# Changing a helical minibinder against a TrkA-N domain-containing protein

The binder covers a surface made of several strands, their neighboring loops and a short helical stretch near the target's N-terminus. Aliphatic and aromatic side chains lie along the strands, with charged residues nearby. The target is a TrkA-N domain-containing protein from Candidatus Magnetobacterium bavaricum, and the sequence used may be a single domain of it.

Target sequence: MLRDKDKNLRIEDVKVPDDITPRTVGSLHLKRYPTCMLLAIKTAQERWIYNPPEHQMINPDDTLIIMTTPGERIELRKIFHLIEPS

Starting design, a 71-residue minibinder: MSKKEKLEKLREEAKGTGNMFVMAIILLAIQREDKEMVEKLAKPNYESIPSEKEREEFIKYAKKVLEILNQ

Predicted complex (target, then binder):
Amino acid sequence: MLRDKDKNLRIEDVKVPDDITPRTVGSLHLKRYPTCMLLAIKTAQERWIYNPPEHQMINPDDTLIIMTTPGERIELRKIFHLIEPS
Amino acid sequence: MSKKEKLEKLREEAKGTGNMFVMAIILLAIQREDKEMVEKLAKPNYESIPSEKEREEFIKYAKKVLEILNQ
């Protein structure tokens, strides 16, 4: 069944909600999603951060560029409000 | 053959590697066609790629992707 998962991988722009408290990339715990990879952050000021490290801050209105599947994309939209703060 | 068709063929070939970094750069090119973003993601120090084999594969595929995008 693994052969079909690669067909469903897509690059998605995930907007960070404007009502969150700034948090780190690591706090999203993206590694628990096996086909999810954060590629870049576009800040609200139109600045690009490529291959961001786990300590990189994510701010309201940032956009995350993520490789993921449709099912995981749905979960990613919820992740900002399922916060596990460090 | 169009850029997208060439990139889709690369995507199918890359599945055999099992290399998610390669898949990311190919899919990025297919969907965004933004050469600068591909270059920026291809150039950063990918010390996070733990296998030297995977890193070498990534460099090879990133070159192919950029060649296609430069057509």
């Amino acid at each position: 069944m693994l052969r079909d998962k690669d067909k469903n991988l897509r690059i998605e722009d995930v907007k960070v909600p404007d009502d969150i408290t700034p948090r780190t990339v690591g706090s999203l715990h993206l590694k628990r999603y096996p086909t999810c990879m954060l590629l870049a952050i576009k800040t609200a000021q139109e600045r690009w951060i490529y291959n961001p490290p786990e300590h990189q801050m994510i701010n309201p209105d940032d956009t995350l560029i993520i490789m993921t599947t449709p099912g995981e994309r749905i979960e990613l939209r919820k992740i900002f409000h399922l916060i596990e703060p460090s | 053959m169009s850029k997208k068709e060439k990139l889709e063929k690369l995507r199918e070939e890359a599945k055999g590697t099992g290399n998610m970094f390669v898949m990311a750069i190919i899919l990025l090119a297919i969907q965004r066609e933004d050469k600068e973003m591909v270059e920026k993601l291809a150039k950063p120090n990918y010390e996070s790629i733990p296998s030297e084999k995977e890193r070498e594969e990534f460099i090879k595929y990133a070159k192919k992707v950029l060649e296609i995008l430069n057509q």

All structures and changes in binding described here are predictions, not measurements. Each design changes binder residues in the incumbent, the best design so far, and is compared with it.

## Design 1: M20L and R32E

In binder helix 2, Met20 rests on target Met67 and Arg32 forms a salt bridge with target Asp13. With M20L and R32E, predicted affinity falls. Leu20 keeps the Met67 contact, but Glu32 puts a negative charge beside Asp13, and binder Gln31 loses target Arg10. Repulsion is the likeliest cause, and the starting design stays.

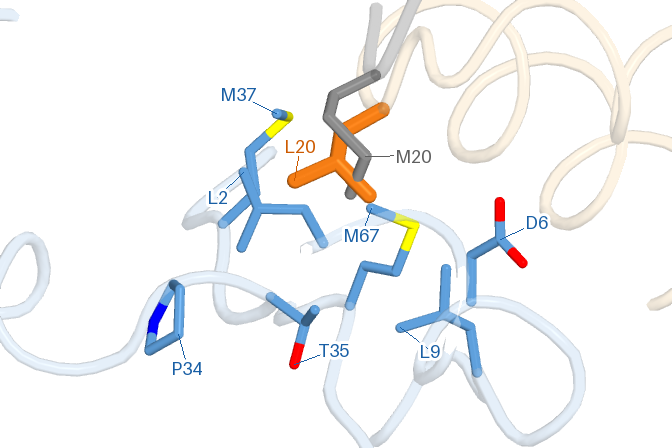
M20L near target Pro34, Met37 and Met67, with the old side chain gray, the new one orange and target residues blue. Here and below, any dashes link polar atoms that lie close in one sampled model; a bond that most other predictions lack is treated as absent in the text.

## Design 2: A24K and L27K

These changes put lysines in the middle of helix 2, where Ala24 touches target Leu39 and Met67, and Leu27 touches target Leu9, Ile11 and Met67. The modelled interface deteriorates sharply. No reliable pose emerges, plausibly because burying charges among nonpolar side chains is costly.

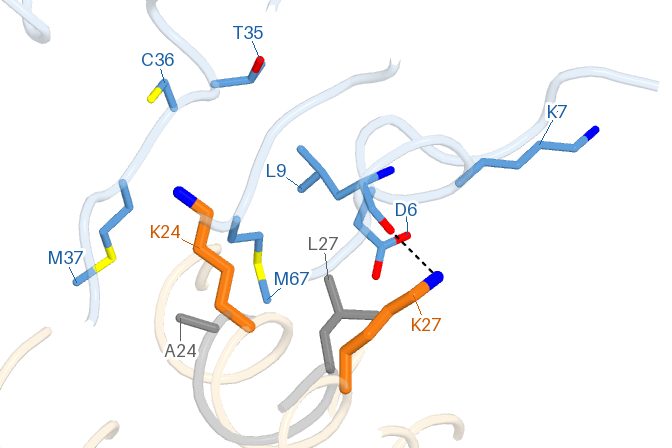
A24K and L27K with target Leu9, Met37 and Met67.

## Design 3: M23V and K40I

Met23 in helix 2 lies against target Asp6, and Lys40 in helix 3 against target Tyr50. Replacing them with valine and isoleucine is expected to hurt. Ile40 still meets Tyr50, while Val23 only grazes target Leu9 and Met67. Valine's shorter reach may matter, as may the lower helix propensity of both branched residues.

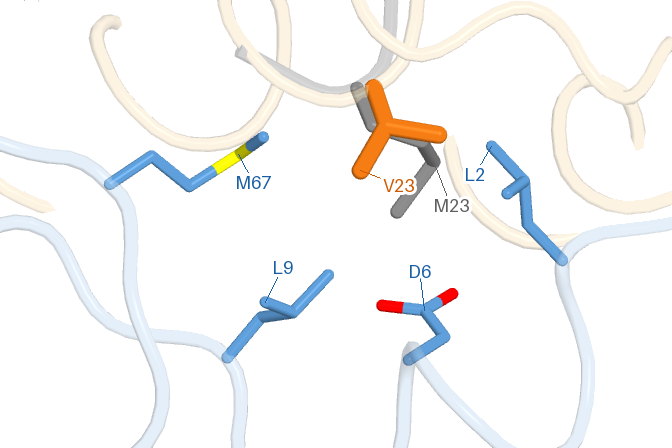
M23V with target Leu2, Asp6, Leu9 and Met67.

## Design 4: Q31S and R32K

Gln31 contacts target Arg10 and Ile11 and hydrogen-bonds to the Ile11 backbone, while Arg32 pairs with target Asp13. After Q31S and R32K, predicted affinity is about the same. Ser31 keeps only the packing on Ile11, and Lys32 preserves the salt bridge. This suggests that either positive side chain can serve and that the glutamine's hydrogen bond is dispensable here. The incumbent is unchanged.

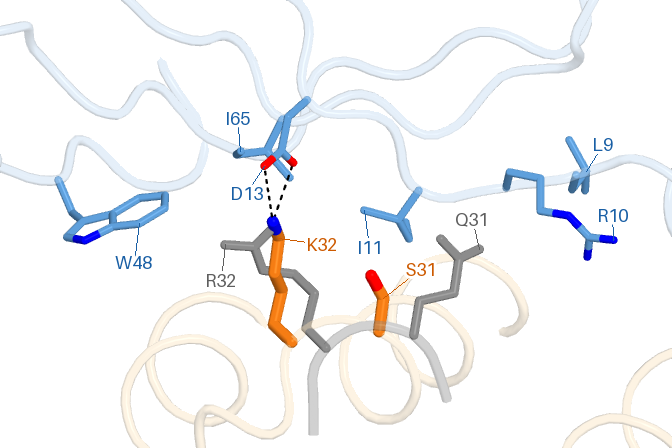
Q31S and R32K with target Arg10, Ile11 and Asp13.

## Design 5: L28F and Q31M

Leu28 in helix 2 just brushes target Ile11, and Gln31 sits against target Arg10 and Ile11. Together, L28F and Q31M are expected to reduce affinity greatly. The binder's placement becomes uncertain, leaving no dependable contacts to show which change is responsible.

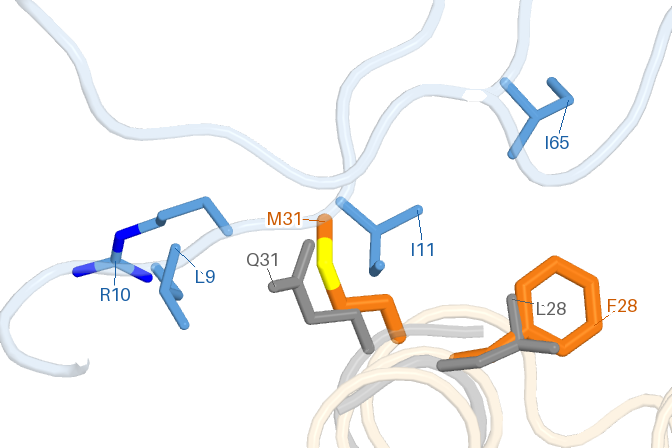
L28F and Q31M with target Arg10, Ile11 and Ile65.

## Design 6: A24Y and L27Y

Tyrosines replace Ala24 and Leu27, which between them cover target Leu9, Ile11, Leu39 and Met67. The modelled interaction gets much weaker, and no convincing complex forms. The rings may be too bulky where helix 2 approaches the strands closely.

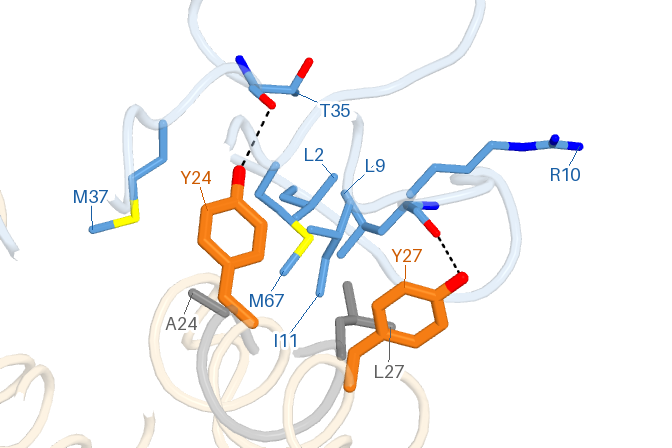
A24Y and L27Y with target Leu9, Ile11, Met37 and Met67.

## Design 7: L27Y and L41Y

Leu27 contacts target Leu9, Ile11 and Met67, and Leu41 in helix 3 contacts target Leu39 and Tyr50. Making both tyrosine is expected to hurt. Tyr27 hydrogen-bonds to the target Asp6 backbone but leaves Met67, and Tyr41 trades Tyr50 for target Asn51. Binder Gln31 stops packing on Ile11 and bonds to the Leu9 backbone. The new polar contacts apparently do not repay the lost packing.

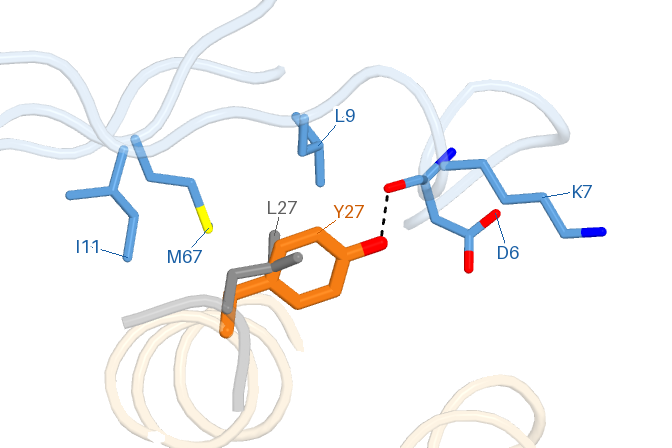
L27Y with target Asp6, Leu9, Ile11 and Met67.

## Design 8: K15F and M20K

Lys15 in helix 1 leans on target Asp6, and Met20 on target Met67. With K15F and M20K, predicted affinity rises. Phe15 spreads over target Arg3 and Asp6, while Lys20 lies along target Met37 and hydrogen-bonds to the target Pro34 backbone. The ring offers a broad packing face and lysine combines a nonpolar stem with a donor tip, so either could contribute. Both changes enter the incumbent.

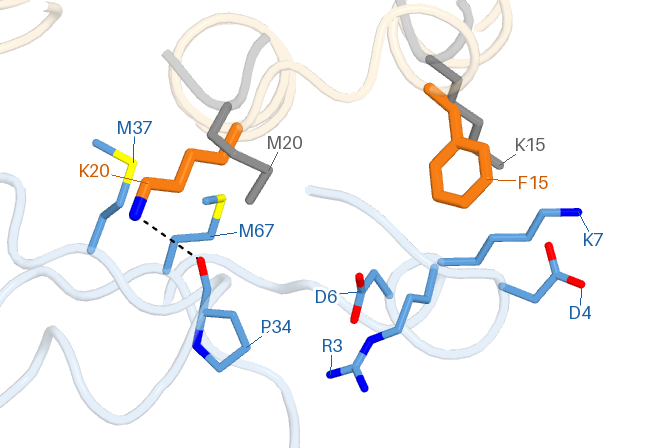
K15F and M20K with target Arg3, Asp6, Pro34 and Met37.

## Design 9: K20E and Q31E

Glutamates replace Lys20, which engages target Pro34 and Met37, and Gln31, which engages target Arg10 and Ile11. The modelled interaction gets weaker. Glu20 keeps Met37 but cannot donate a hydrogen bond to the Pro34 carbonyl, a plausible cost. Glu31 holds on to Ile11 but loses Arg10.

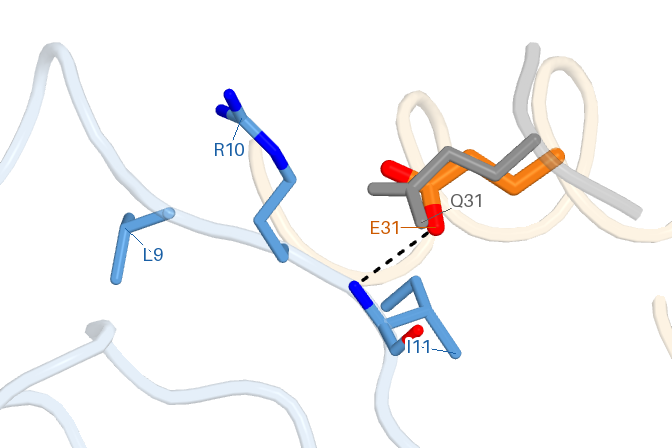
Q31E with target Leu9, Arg10 and Ile11.

## Design 10: A24L and K40E

Ala24 nestles against target Leu39 and Met67, and Lys40 against target Tyr50. A24L and K40E are expected to hurt considerably. Leu24 adds target Met37 to its partners and Glu40 retains Tyr50, so lost contacts do not explain the result. Leucine may crowd a tight space, though the charge reversal could also matter.

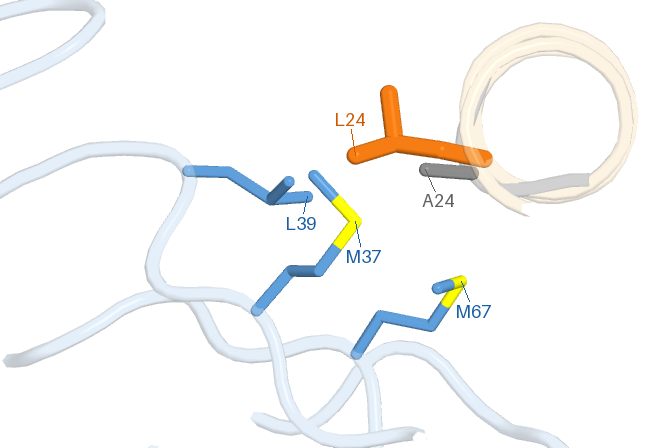
A24L with target Met37, Leu39 and Met67.

## Design 11: K40H and L41P

Histidine and proline replace Lys40 and Leu41, which both touch target Tyr50, with Leu41 also reaching target Leu39. Predicted affinity falls steeply, and the pose is unresolved. Proline lacks the backbone NH that a helix needs and probably distorts helix 3.

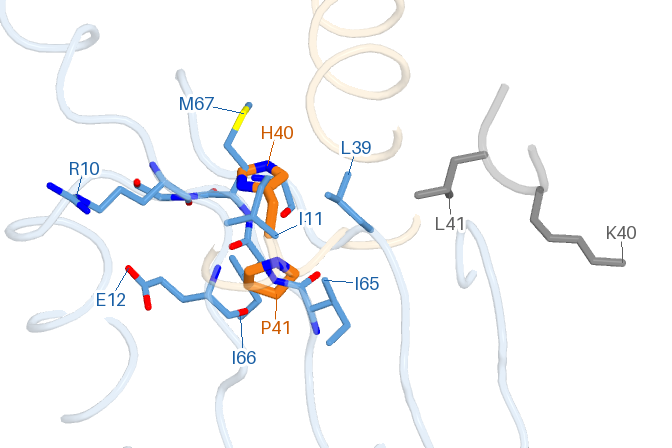
K40H and L41P, with the variant laid onto the earlier design's pose, near target Met37, Leu39 and Ile65.

## Design 12: F15V and L41D

Phe15 covers target Arg3 and Asp6, and Leu41 spans target Leu39 and Tyr50. With F15V and L41D, the modelled interface deteriorates badly. No trustworthy arrangement is found. Aspartate would bring charge into a nonpolar patch, and valine offers much less surface than the ring.

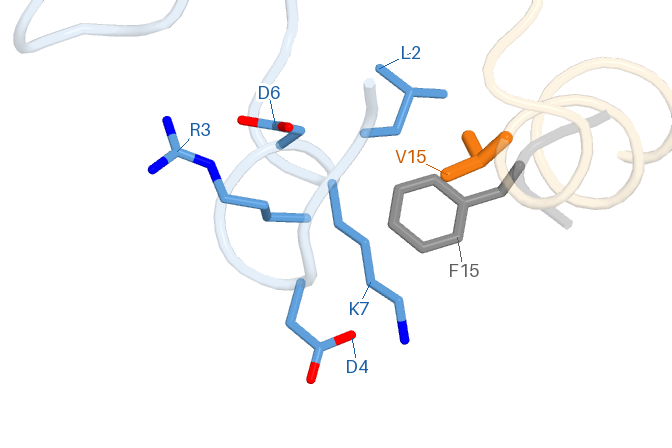
F15V, with the variant laid onto the earlier design's pose, near target Leu2, Arg3, Asp6 and Lys7.

## Design 13: K20R and L27M

Lys20 reaches target Pro34 and Met37, and Leu27 sits among target Leu9, Ile11 and Met67. K20R with L27M is expected to reduce affinity substantially. Arg20 keeps the backbone hydrogen bond but leaves Met37, and Met27 retains only Ile11. Both changes are chemically conservative, yet both shed packing, which suggests that shape matters here.

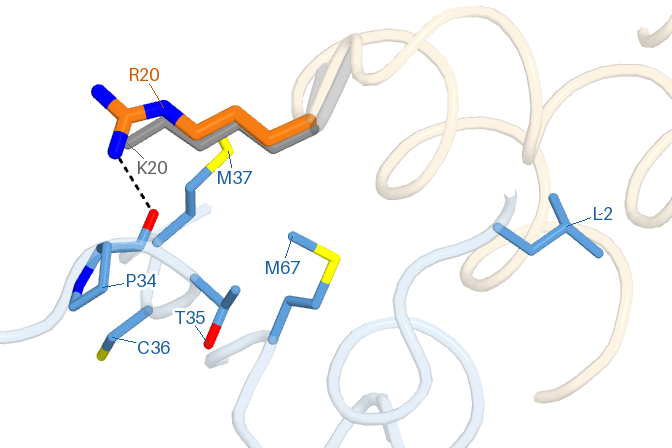
K20R with target Pro34, Met37 and Met67.

## Design 14: A24L and Y46N

Ala24 faces target Leu39 and Met67, while Tyr46 in helix 3 has no steady target contact in the incumbent. After A24L and Y46N, the modelled interaction gets far weaker. Leu24 again adds target Met37, but binder Leu27 loses Met67, and Asn46 only skims target Asn51. The larger residue at 24 may prop helix 2 away from the strands.

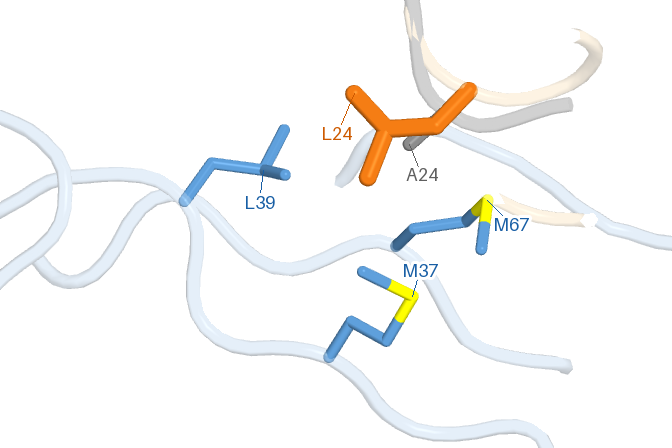
A24L among target Met37, Leu39 and Met67.

## Design 15: P44S and N45M

Serine and methionine replace Pro44 and Asn45 in helix 3, neither of which touches the target consistently. The modelled interface improves. Ser44 packs against target Tyr50, hydrogen-bonds to its backbone, and bonds through its own backbone to target Asn51. Met45 meets target Met37 and Asn51. Binder Ser48 also bonds to Asn51, although Gln31 loses target Arg10. Removing proline may let the helix settle against this edge, but the two changes are not separated. Both are carried forward.

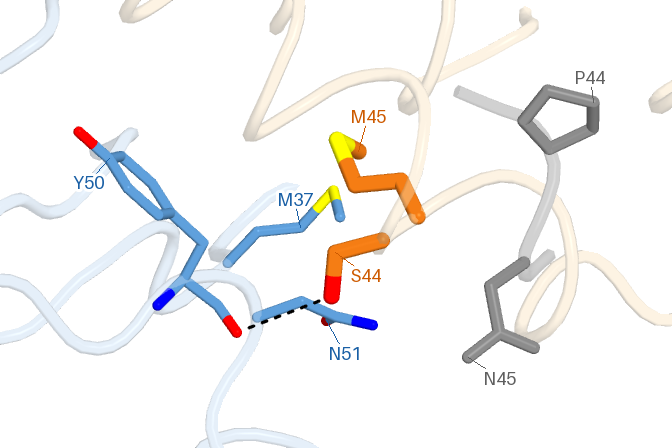
P44S and N45M, with the old binder laid onto the new pose, near target Met37, Tyr50 and Asn51.

## Design 16: A24L and L28Y

Ala24 touches target Leu39 and Met67, and Leu28 now rests on target Ile11. With A24L and L28Y, predicted affinity falls a long way. Leu24 reaches target Met37, Tyr28 stays on Ile11, and binder Phe15 loses target Asp6. A24L has now accompanied large predicted losses with different partners, which points to crowding, though it is never tested alone.

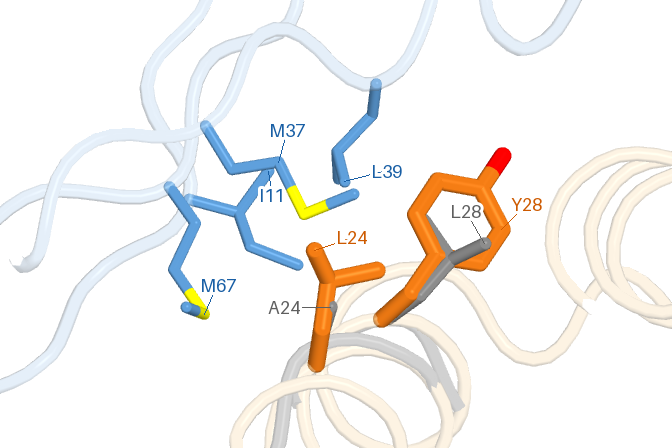
A24L and L28Y with target Ile11, Met37, Leu39 and Met67.

## Design 17: R32I and S48I

Isoleucines replace Arg32, paired with target Asp13, and Ser48 in helix 3, hydrogen-bonded to target Asn51. The pair is expected to hurt severely. Ile32 has no stable partner and Ile48 merely packs on Asn51. Binder Ala24, Ser44 and Met45 also lose contacts, while binder Arg11 gains a bond to the target Leu9 backbone and Leu28 reaches target Leu39. Removing both polar anchors probably lets the binder shift.

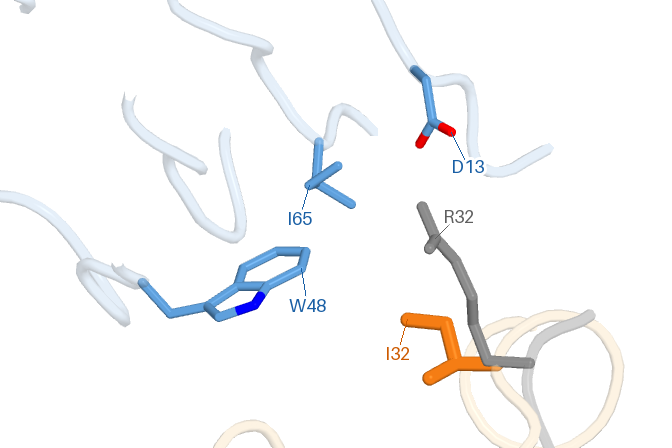
R32I with target Asp13, Trp48 and Ile65.

## Design 18: L27Y and L41I

Leu27 lies on target Leu9, Ile11 and Met67, and Leu41 on target Leu39 and Tyr50. L27Y and L41I are expected to reduce affinity. Ile41 keeps both partners, while Tyr27 again exchanges Met67 for the target Asp6 backbone. Binder Ala24 loses Leu39, Leu28 loses Ile11, and Ser44 shifts its hydrogen bonding from Tyr50 toward target Asn51. The tyrosine seems the likelier source of this disturbance.

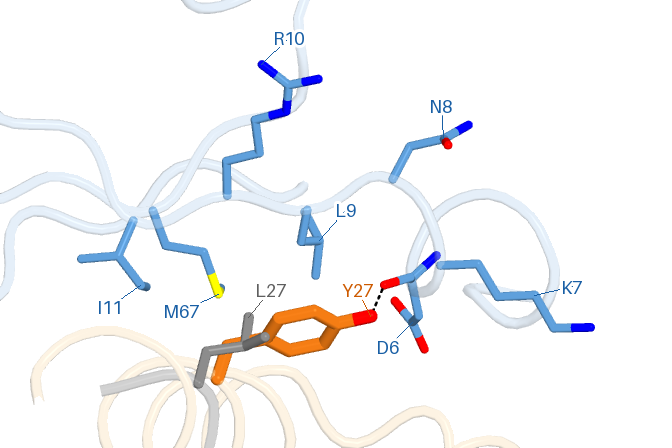
L27Y with target Asp6, Leu9, Ile11 and Met67.

## Design 19: L28F and S48T

Leu28 contacts only target Ile11, and Ser48 hydrogen-bonds to target Asn51. With L28F and S48T, the modelled interaction gets stronger. Phe28 spans target Ile11, Leu39 and Ile65, and Thr48 preserves the hydrogen bond. Binder Gln31 now bonds to target Asp13, and Arg32 packs against target Trp48. The ring plausibly fills spare nonpolar space, but its predicted loss alongside Q31M in design 5 suggests that context matters. Both changes are kept.

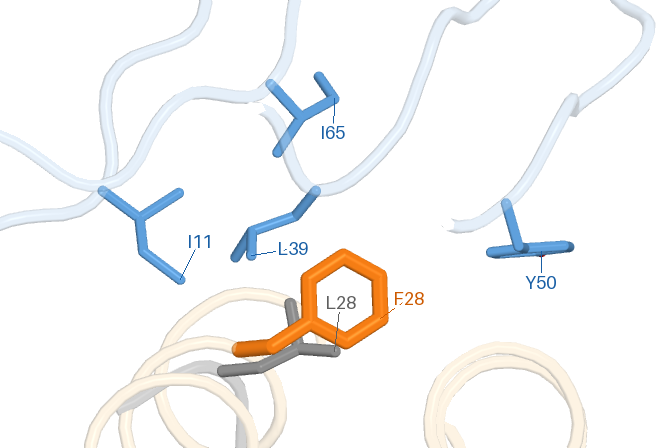
L28F with target Ile11, Leu39, Tyr50 and Ile65.

## The resulting design

Design 19 is the best overall, carrying K15F, M20K, L28F, P44S, N45M and S48T. Its predicted affinity is far above that of the start, and its interface is modelled with confidence.

Final sequence: MSKKEKLEKLREEAFGTGNKFVMAIILFAIQREDKEMVEKLAKSMYETIPSEKEREEFIKYAKKVLEILNQ

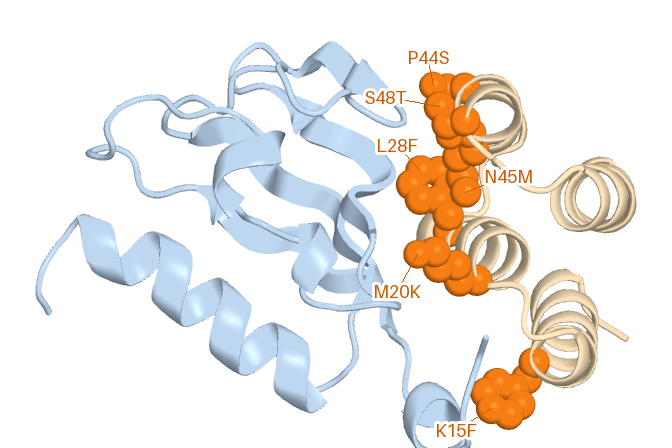
The whole final complex, with the target pale blue, the binder pale orange and side chains that differ from the start as orange spheres.

## What this target wants

The predictions favor a closely fitted nonpolar center over target Leu9, Ile11, Leu39, Ile65 and Met67. On the binder, that means a small alanine at 24, leucine at 27 and 41, and, in the final context, phenylalanine at 28.

Around that center, they favor a positive residue at binder position 32 facing target Asp13, with a polar neighbor at 31. Lysine at 20 reaches the target Pro34 backbone while packing on target Met37, and phenylalanine at 15 covers target Leu2, Arg3, Asp6 and Lys7. Along helix 3, Lys40, Ser44, Met45 and a hydroxyl side chain at 48 suit target Tyr50 and Asn51. Because changes come in pairs, these individual preferences remain inferences.

The predictions disfavor bulk at binder position 24, tyrosine or methionine at 27, charge in the nonpolar center, proline at 41, and acidic or nonpolar residues at 32. A new contact is a poor guide by itself when it displaces the packing around it.